# Nanobody variants against a DUF3168 domain-containing protein

The nanobody covers a stretch of strands on its target, a DUF3168 domain-containing protein, along with an acidic, proline-rich loop and a short helical segment. Every structure and effect on binding described here comes from computation, not experiment.

Target sequence: MSIEPEIYSLLNTLAGGHVYPDATPDDPVFPCIVYQQVGGEAYEYLERKLPDHEHSRIQISVWAQTRDEVGPIARAARKAIIENTNFSSVETYGAPVWLYEEALGLYGSRQDFGIWLKIS

Starting nanobody: EVQLVESGGGVVQPGGSLRLSCAASGFTFSNYILYWYRQAAGIERELIARINTAGRAVYVDSVKGRFTISRDNSENTMYLQMNSLRAEDTGLYYCAKTGILTIGDITYIWGQGTLVTVSS

The two are predicted to dock like this:
């Protein structure tokens, strides 16, 4: 199982299905979700075994043209990630960061997750 | 293809008026916040006004009371009525909408600009 297809499958019913890895198209439909793997940890075992788990750091941003849309979508995304039983564990890195571009009238929320996934 | 085409620029005396138009195509016009920016020589583009999907407008202080932004969703056109023009209003005027969004960054799609010159 790999992390990015699993993230997409968890989120693709949110934000009207406007869910994208890394970046939106240049004509985004709001609201939308962008997700990105930004790192992770690799481990070597003392017994020279390949690791049976993989750690990934995932960032998720929700963008909308009203503040009232961002919160519910961000909470649903967080719930879907945390409650997914295919992940061995999930760490949330701090509280969500609210992104607001006042000049643009755009609203966003970003949350980072550390996710452990069993390699089959 | 997303296109924004400005028109209505010209030469006008101080105290005069101009009406700019921004004709849009290639996206669902009524779904987006739209923006007017201007750029004087040697200066970065500055946002001067925006209009949300419900037609509510926000202006920077330097143009409040003199400029009026409006939109006609049936014509896919945004307007900028500029009254009581001053020499410092001289510049290229651009309309814009949001383009690509990432985890934390926003890009714009721009028109080519229409020149407004305020001189005696």
């Amino acid at each position: 199982m790999s992390i990015e297809p699993e993230i997409y499958s968890l989120l693709n019913t949110l934000a009207g299905g406007h869910v994208y890895p890394d970046a939106t198209p240049d004509d985004p439909v709001f609201p939308c979700i962008v997700y990105q793997q930004v790192g992770g940890e690799a481990y070597e075992y003392l017994e020279r075994k390949l690791p049976d788990h993989e750690h990934s750091r995932i960032q998720i941003s929700v963008w909308a043209q009203t503040r009232d849309e961002v919160g519910p979508i961000a909470r649903a995304a967080r719930k879907a990630i945390i409650e997914n039983t295919n992940f061995s564990s999930v760490e949330t890195y701090g509280a969500p960061v609210w992104l607001y571009e006042e000049a643009l009238g755009l609203y966003g929320s970003r949350q980072d997750f550390g996710i452990w996934l069993k390699i089959s | 293809e997303v296109q924004l085409v400005e028109s209505g620029g010209g030469v006008v005396q101080p105290g005069g008026s101009l009406r700019l138009s921004c004709a849009a195509s290639g996206f669902t016009f009524s779904n987006y916040i739209l923006y007017w920016y201007r750029q004087a020589a040697g200066i970065e583009r500055e946002l001067i006004a925006r209009i949300n999907t419900a037609g509510r407008a926000v202006y920077v202080d330097s143009v409040k009371g003199r400029f009026t932004i409006s939109r006609d969703n049936s014509e896919n056109t945004m307007y900028l009525q500029m009254n009581s023009l001053r020499a410092e209003d001289t510049g290229l005027y651009y309309c814009a909408k949001t383009g690509i969004l990432t985890i934390g960054d926003i890009t714009y799609i721009w028109g080519q600009g229409t020149l407004v010159t305020v001189s005696s």

The target's strands present Val34, Gln59, Ser61 and Trp63, the loop runs from Asp22 to Phe30, and the helix carries Leu104. Of the nanobody's three binding loops, or CDRs, CDR3 reaches all these regions.

## 1. T102I and Y108H

Problem: Should T102I with Y108H be avoided?

Solution: Yes, predicted binding drops sharply from the start. In CDR3, Thr102 has a backbone hydrogen bond to target Trp63, and Tyr108 rests against target Leu104. The variant cannot be placed reliably, so its contacts are unknown.

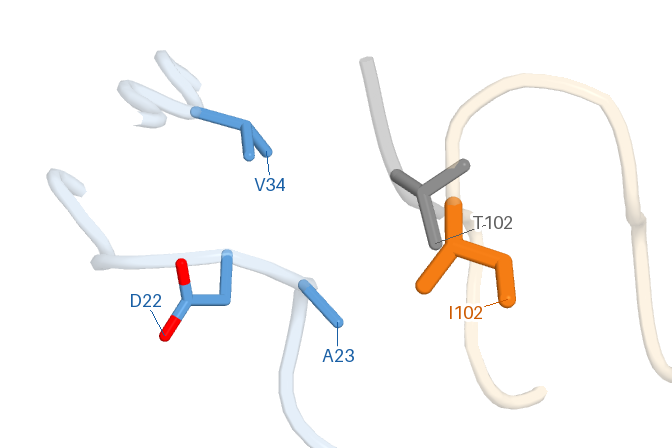
T102I near target Asp22, Ala23 and Val34, with the old side chain gray, the new one orange and target residues blue. Each close-up shows one of several predicted models, with close polar atoms joined by dashes; the text goes by what most predictions agree on, which may be fewer bonds.

## 2. T98I and L101Q

Problem: Quick check on T98I with L101Q: gain, loss, or wash?

Solution: A large predicted loss, with no dependable structure. In CDR3, Thr98 originally meets target Leu106, while Leu101 nestles among target Thr24, Pro28, Phe30 and Trp63. Polar glutamine probably suits that largely hydrophobic pocket poorly.

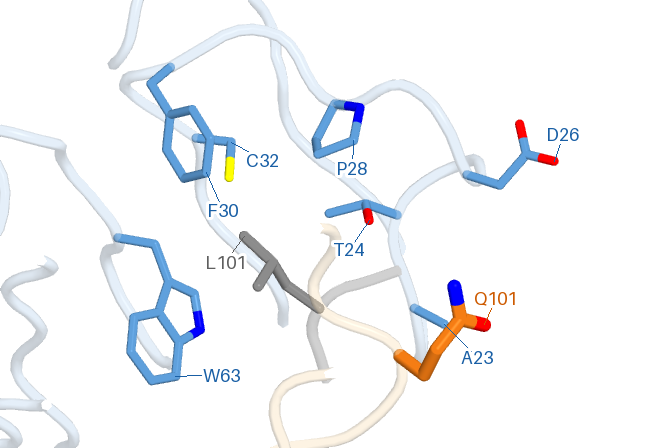
L101Q, laid onto the earlier pose, near target Thr24, Pro28, Phe30 and Trp63.

## 3. G26A and L101Q

Problem: Is binding impaired by G26A with L101Q?

Solution: Yes, severely in the prediction, and the placement is uncertain. Gly26 in CDR1 only grazes target Asp27, so suspicion falls again on glutamine in the pocket, although neither mutation is tested alone.

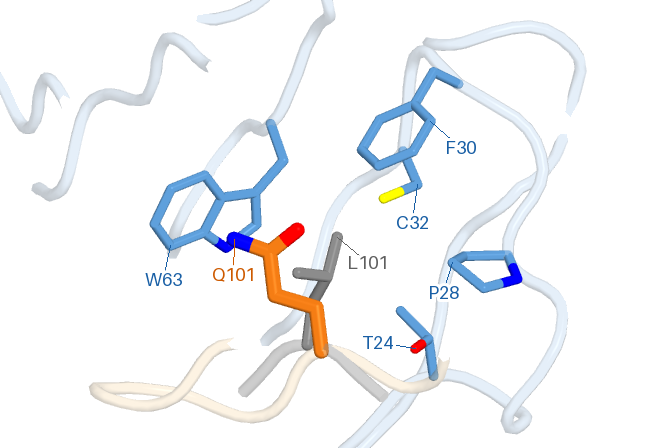
L101Q, overlaid on the earlier pose, with target Phe30, Cys32 and Trp63.

## 4. I33W and L101Y

Problem: Should I33W with L101Y be avoided?

Solution: Yes, modelled binding falls steeply. Ile33 in CDR1 normally sits against target Gln65 and Gly105. Large rings there and in the pocket at binder position 101 may crowd the interface, but no trustworthy structure confirms this.

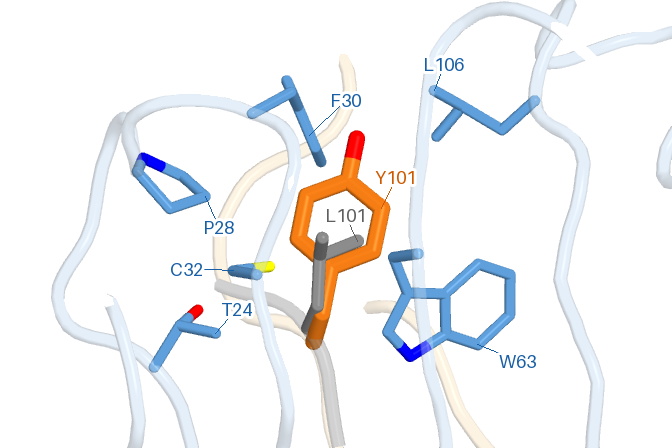
L101Y beside target Pro28, Phe30, Trp63 and Leu106.

## 5. R50I and I103Y

Problem: R50I with I103Y: gain, loss, or wash?

Solution: A heavy computed loss, leaving the geometry unresolved. Arg50 in CDR2 hydrogen-bonds to the backbone of target Glu102 and Ala103, which an isoleucine side chain cannot do. Ile103 in CDR3 lies across the target's strands around Val34 and Gln59, where tyrosine may fit badly.

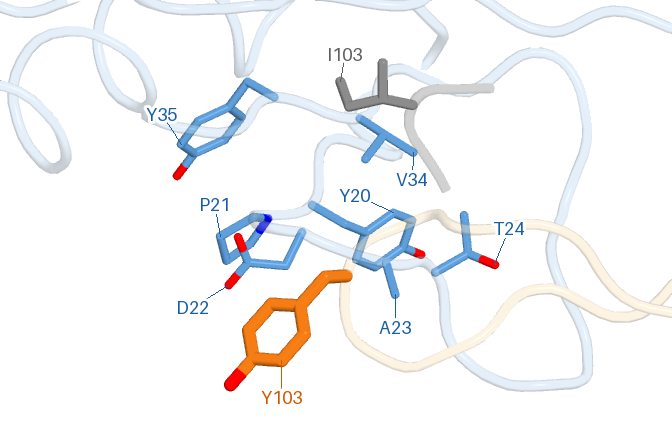
I103Y, laid onto the earlier pose, near target Asp22, Val34 and Tyr35.

## 6. R50W and L101Y

Problem: Is binding impaired by R50W with L101Y?

Solution: Yes, it is predicted to be much weaker, with no settled placement. Tryptophan replaces the arginine that bonds to the target's helix, and tyrosine again replaces the pocket leucine. Either could be responsible.

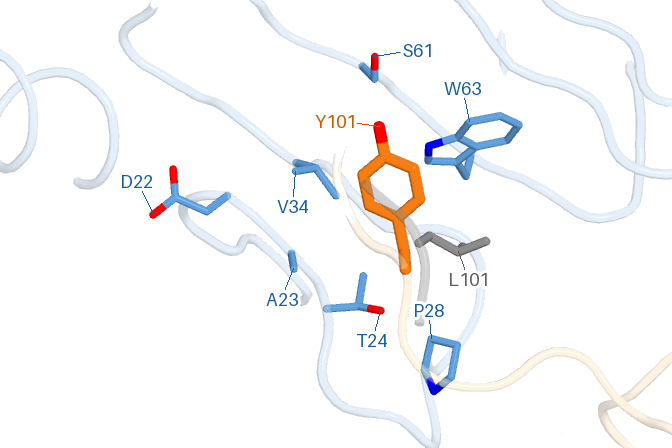
L101Y, overlaid on the earlier pose, with target Thr24, Val34 and Trp63.

## 7. Y35F and T53S

Problem: Should Y35F with T53S be avoided?

Solution: Yes, expected binding drops greatly, and the complex is poorly defined. Binder Tyr35 in CDR1 hydrogen-bonds to the backbone of target Leu104, whereas Thr53 in CDR2 merely brushes target Gln65. Losing the tyrosine hydroxyl seems the likelier cause.

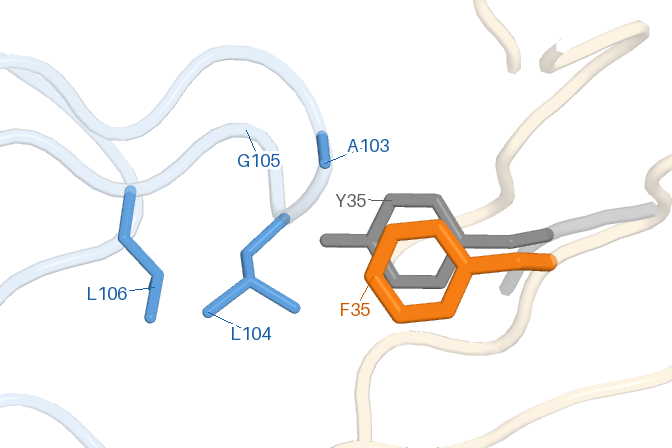
Y35F beside target Ala103, Leu104, Gly105 and Leu106.

## 8. N31R and L101K

Problem: Quick check on N31R with L101K: gain, loss, or wash?

Solution: A large predicted loss, without a reliable structure, so the start remains the best design so far. Asn31 in CDR1 bonds to target Gln65 through its backbone, as arginine also could. Burying a charged lysine in the pocket is plausibly the greater cost.

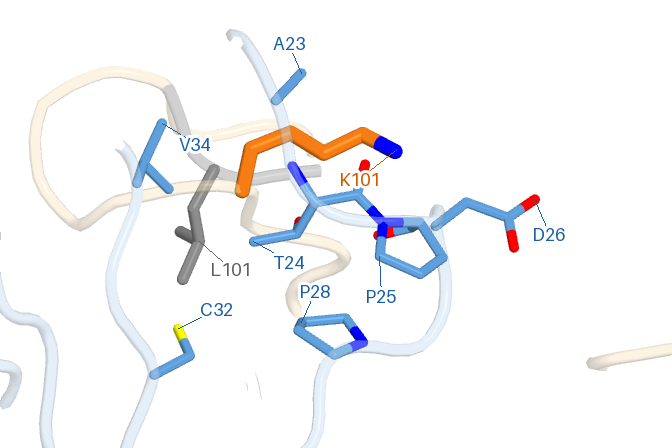
L101K, laid onto the earlier pose, near target Thr24, Asp26 and Pro28.

## 9. L101I and G104Y

Problem: Is binding impaired by L101I with G104Y?

Solution: Not at all; predicted binding improves, and both CDR3 mutations carry forward. Ile101 keeps leucine's pocket contacts and backbone bonds to target Thr24, and also reaches target Val34. Binder Tyr104 skims target Gln36 and Val38, where glycine skimmed Trp63 and Leu99.

Elsewhere, binder Thr98 gains target Phe30, while some contacts go, including binder Thr102's bond to target Trp63. Isoleucine may fill the pocket better, but the credit belongs to the pair.

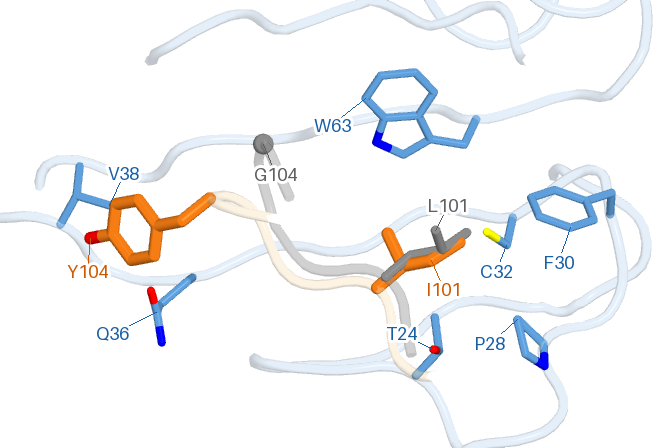
L101I and G104Y with target Thr24, Phe30, Gln36, Val38 and Trp63.

## 10. N31R and I101L

Problem: Should N31R with I101L be avoided?

Solution: Yes, computed binding falls below design 9. Binder Arg31 keeps the backbone bond to target Gln65, while the restored Leu101 loses target Val34. Its neighbours recover contacts with target Trp63, Ile60 and Ser61, apparently not enough to compensate. This hints that the pocket prefers isoleucine, though arginine may contribute.

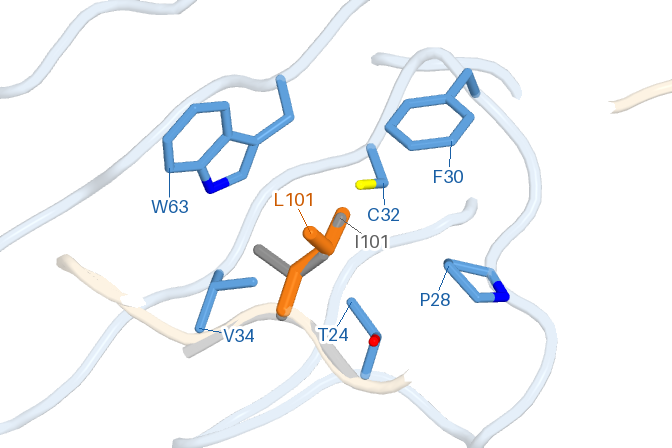
I101L among target Thr24, Phe30, Val34 and Trp63.

## 11. N31R and I106P

Problem: N31R with I106P: gain, loss, or wash?

Solution: A large modelled loss. Binder Arg31 now lacks the bond to target Gln65. In CDR3, Pro106 retains isoleucine's contacts with target Trp63, Leu104 and Leu106 and adds Glu101. The contacts hardly explain so big a drop; proline may strain the loop.

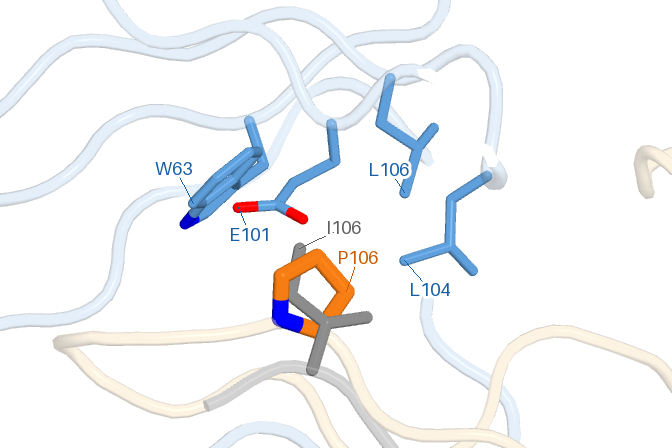
I106P beside target Trp63, Glu101, Leu104 and Leu106.

## 12. G99L and I103T

Problem: Is binding impaired by G99L with I103T?

Solution: Yes, badly in the prediction, with no credible placement. Gly99 in CDR3 lies lightly along target Thr24 to Asp26, perhaps leaving no room for leucine. Threonine at binder position 103 offers less hydrophobic surface to the target's strands.

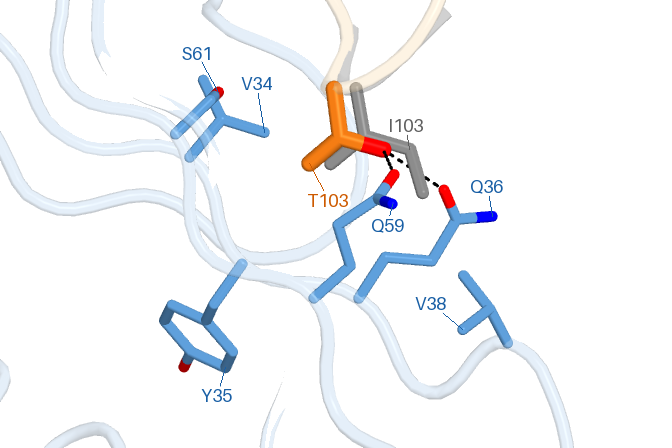
I103T near target Val34, Tyr35, Gln36 and Gln59.

## 13. T102Y and Y108L

Problem: Should T102Y with Y108L be avoided?

Solution: No, the pair greatly boosts predicted binding and joins the best design so far. Both positions keep their partners: binder Tyr102 lies against target Ala23, and binder Leu108 against target Leu104.

Elsewhere, binder Arg50 regains target Leu104, and binder Ile103 adds packing against target Ile60 and Ser61, suggesting a better-seated interface. Design 1 changes the same positions and fares poorly, so side-chain identity or the surrounding loop appears to matter.

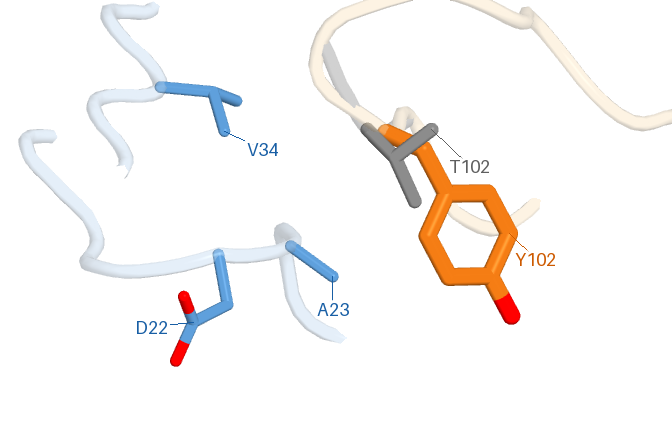
T102Y beside target Asp22, Ala23 and Val34.

## 14. I103R and L108T

Problem: Quick check on I103R with L108T: gain, loss, or wash?

Solution: A steep predicted loss against design 13. Binder Arg103 hydrogen-bonds to target Gln36 and Gln59 but gives up packing with Val34, Ile60 and Ser61. Binder Thr108 lets go of target Leu104. The new polar bonds seem a poor trade for close nonpolar contact.

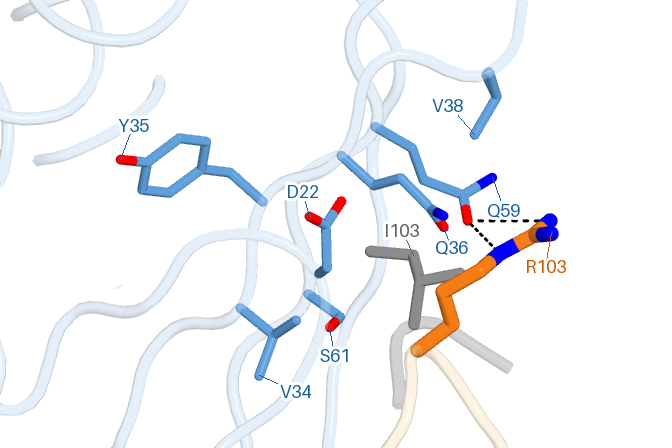
I103R with target Val34, Gln36, Gln59 and Ser61.

## 15. I100S and I106P

Problem: Is binding impaired by I100S with I106P?

Solution: Yes, computed binding is far weaker, and the structure is uncertain. Serine shortens the CDR3 side chain that leans on target Asp26. Proline at binder position 106 accompanies another large drop, consistent with a distorted loop.

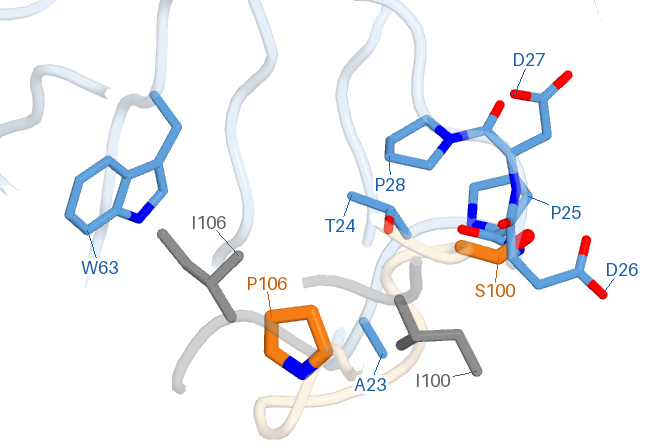
I106P and I100S, laid onto the earlier pose, near target Asp26, Pro28 and Trp63.

## 16. Y32Q and I109H

Problem: Should Y32Q with I109H be avoided?

Solution: No, predicted binding improves, and both are kept. In CDR1, Gln32 preserves tyrosine's hydrogen bonds to target Asp27 and the Pro28 backbone, while its packing shifts from target Pro28 and Phe30 to Asp27. In CDR3, His109 hydrogen-bonds to target Asp26, which isoleucine scarcely reaches.

Binder Phe27 and Thr28 also engage target Asp27 as binder Val2 leaves it, and binder Asn31 and Ile33 lose their backbone bonds to target Gln65. Hydrogen-bond donors plausibly suit the acidic loop, though neither mutation is isolated.

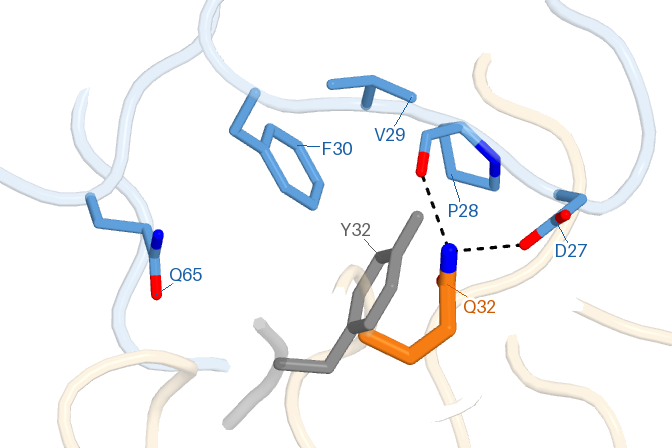
Y32Q beside target Asp27, Pro28, Phe30 and Gln65.

## 17. N52L and I103V

Problem: N52L with I103V: gain, loss, or wash?

Solution: A modelled loss against design 16. Position 52 in CDR2 stays at the fringe, near target Gln65. Binder Val103 holds target Val34 and Tyr35 and adds Gln36, but stops packing against Gln59, Ile60 and Ser61. Valine may be too short to span both strands.

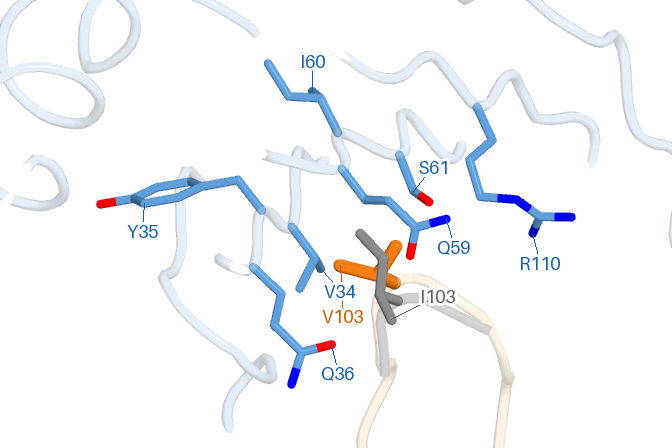
I103V with target Val34, Tyr35, Gln59, Ile60 and Ser61.

## 18. T98P and Y104G

Problem: Is binding impaired by T98P with Y104G?

Solution: Yes, it is predicted to weaken. Binder Pro98 touches target Phe30 as threonine does. In the best design so far, binder Tyr104 hydrogen-bonds to target Gln59 and lies against Gln59 and Arg110; glycine forfeits all of this. That may explain the decline, though proline could also disturb CDR3.

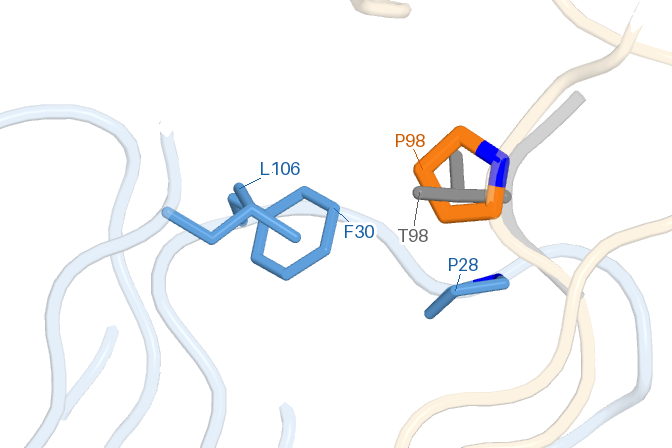
T98P near target Pro28, Phe30 and Leu106.

## 19. Y35K and I103L

Problem: Should Y35K with I103L be avoided?

Solution: Yes, expected binding drops sharply, and no reliable complex emerges. Lysine removes the ring and hydroxyl with which binder Tyr35 holds target Leu104. Leucine at binder position 103 remains hydrophobic, but its different branching may fit the strands less well.

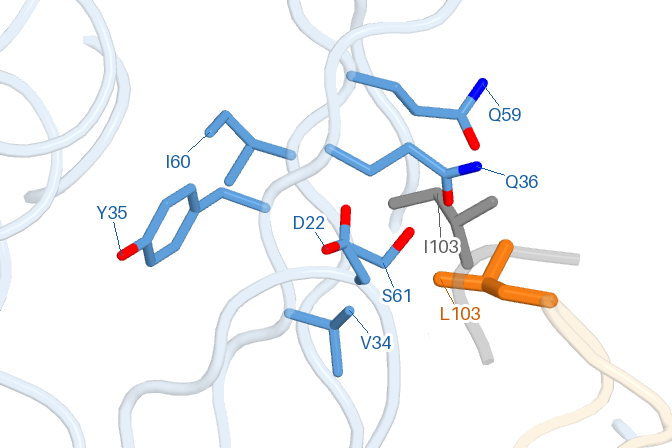
I103L beside target Val34, Tyr35, Gln59 and Ser61.

## What this target wants from a binder

Design 16 ranks best overall, with a confidently modelled interface and far better predicted binding than the start. It carries Y32Q, L101I, T102Y, G104Y, Y108L and I109H.

Final nanobody: EVQLVESGGGVVQPGGSLRLSCAASGFTFSNQILYWYRQAAGIERELIARINTAGRAVYVDSVKGRFTISRDNSENTMYLQMNSLRAEDTGLYYCAKTGIIYIYDITLHWGQGTLVTVSS

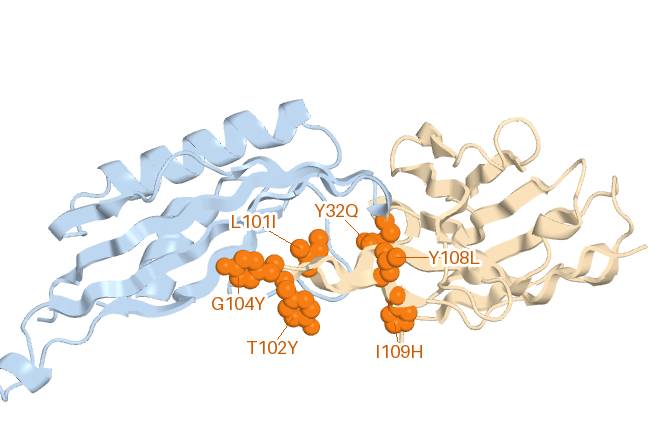
The final complex, with the target pale blue, the binder pale orange and side chains that differ from the start as orange spheres.

Because the mutations come in pairs, preferences at single positions are inferences. The predictions favor a closely fitted, hydrophobic CDR3: Ile101 in the pocket lined by target Pro28, Phe30 and Trp63, Ile103 across the strands, and Ile106 and Leu108 against target Leu104. Tyrosines at binder positions 102 and 104 cover target Ala23 and Gln59 respectively.

Around this core, they favor hydrogen-bond donors: binder Gln32 and His109 for the acidic loop, and binder Tyr35 and Arg50 for the backbone of the target's helix.

They disfavor polar, charged or aromatic residues at binder position 101, every tested replacement of Ile103, proline at 106, and removal of the donors at 35 and 50.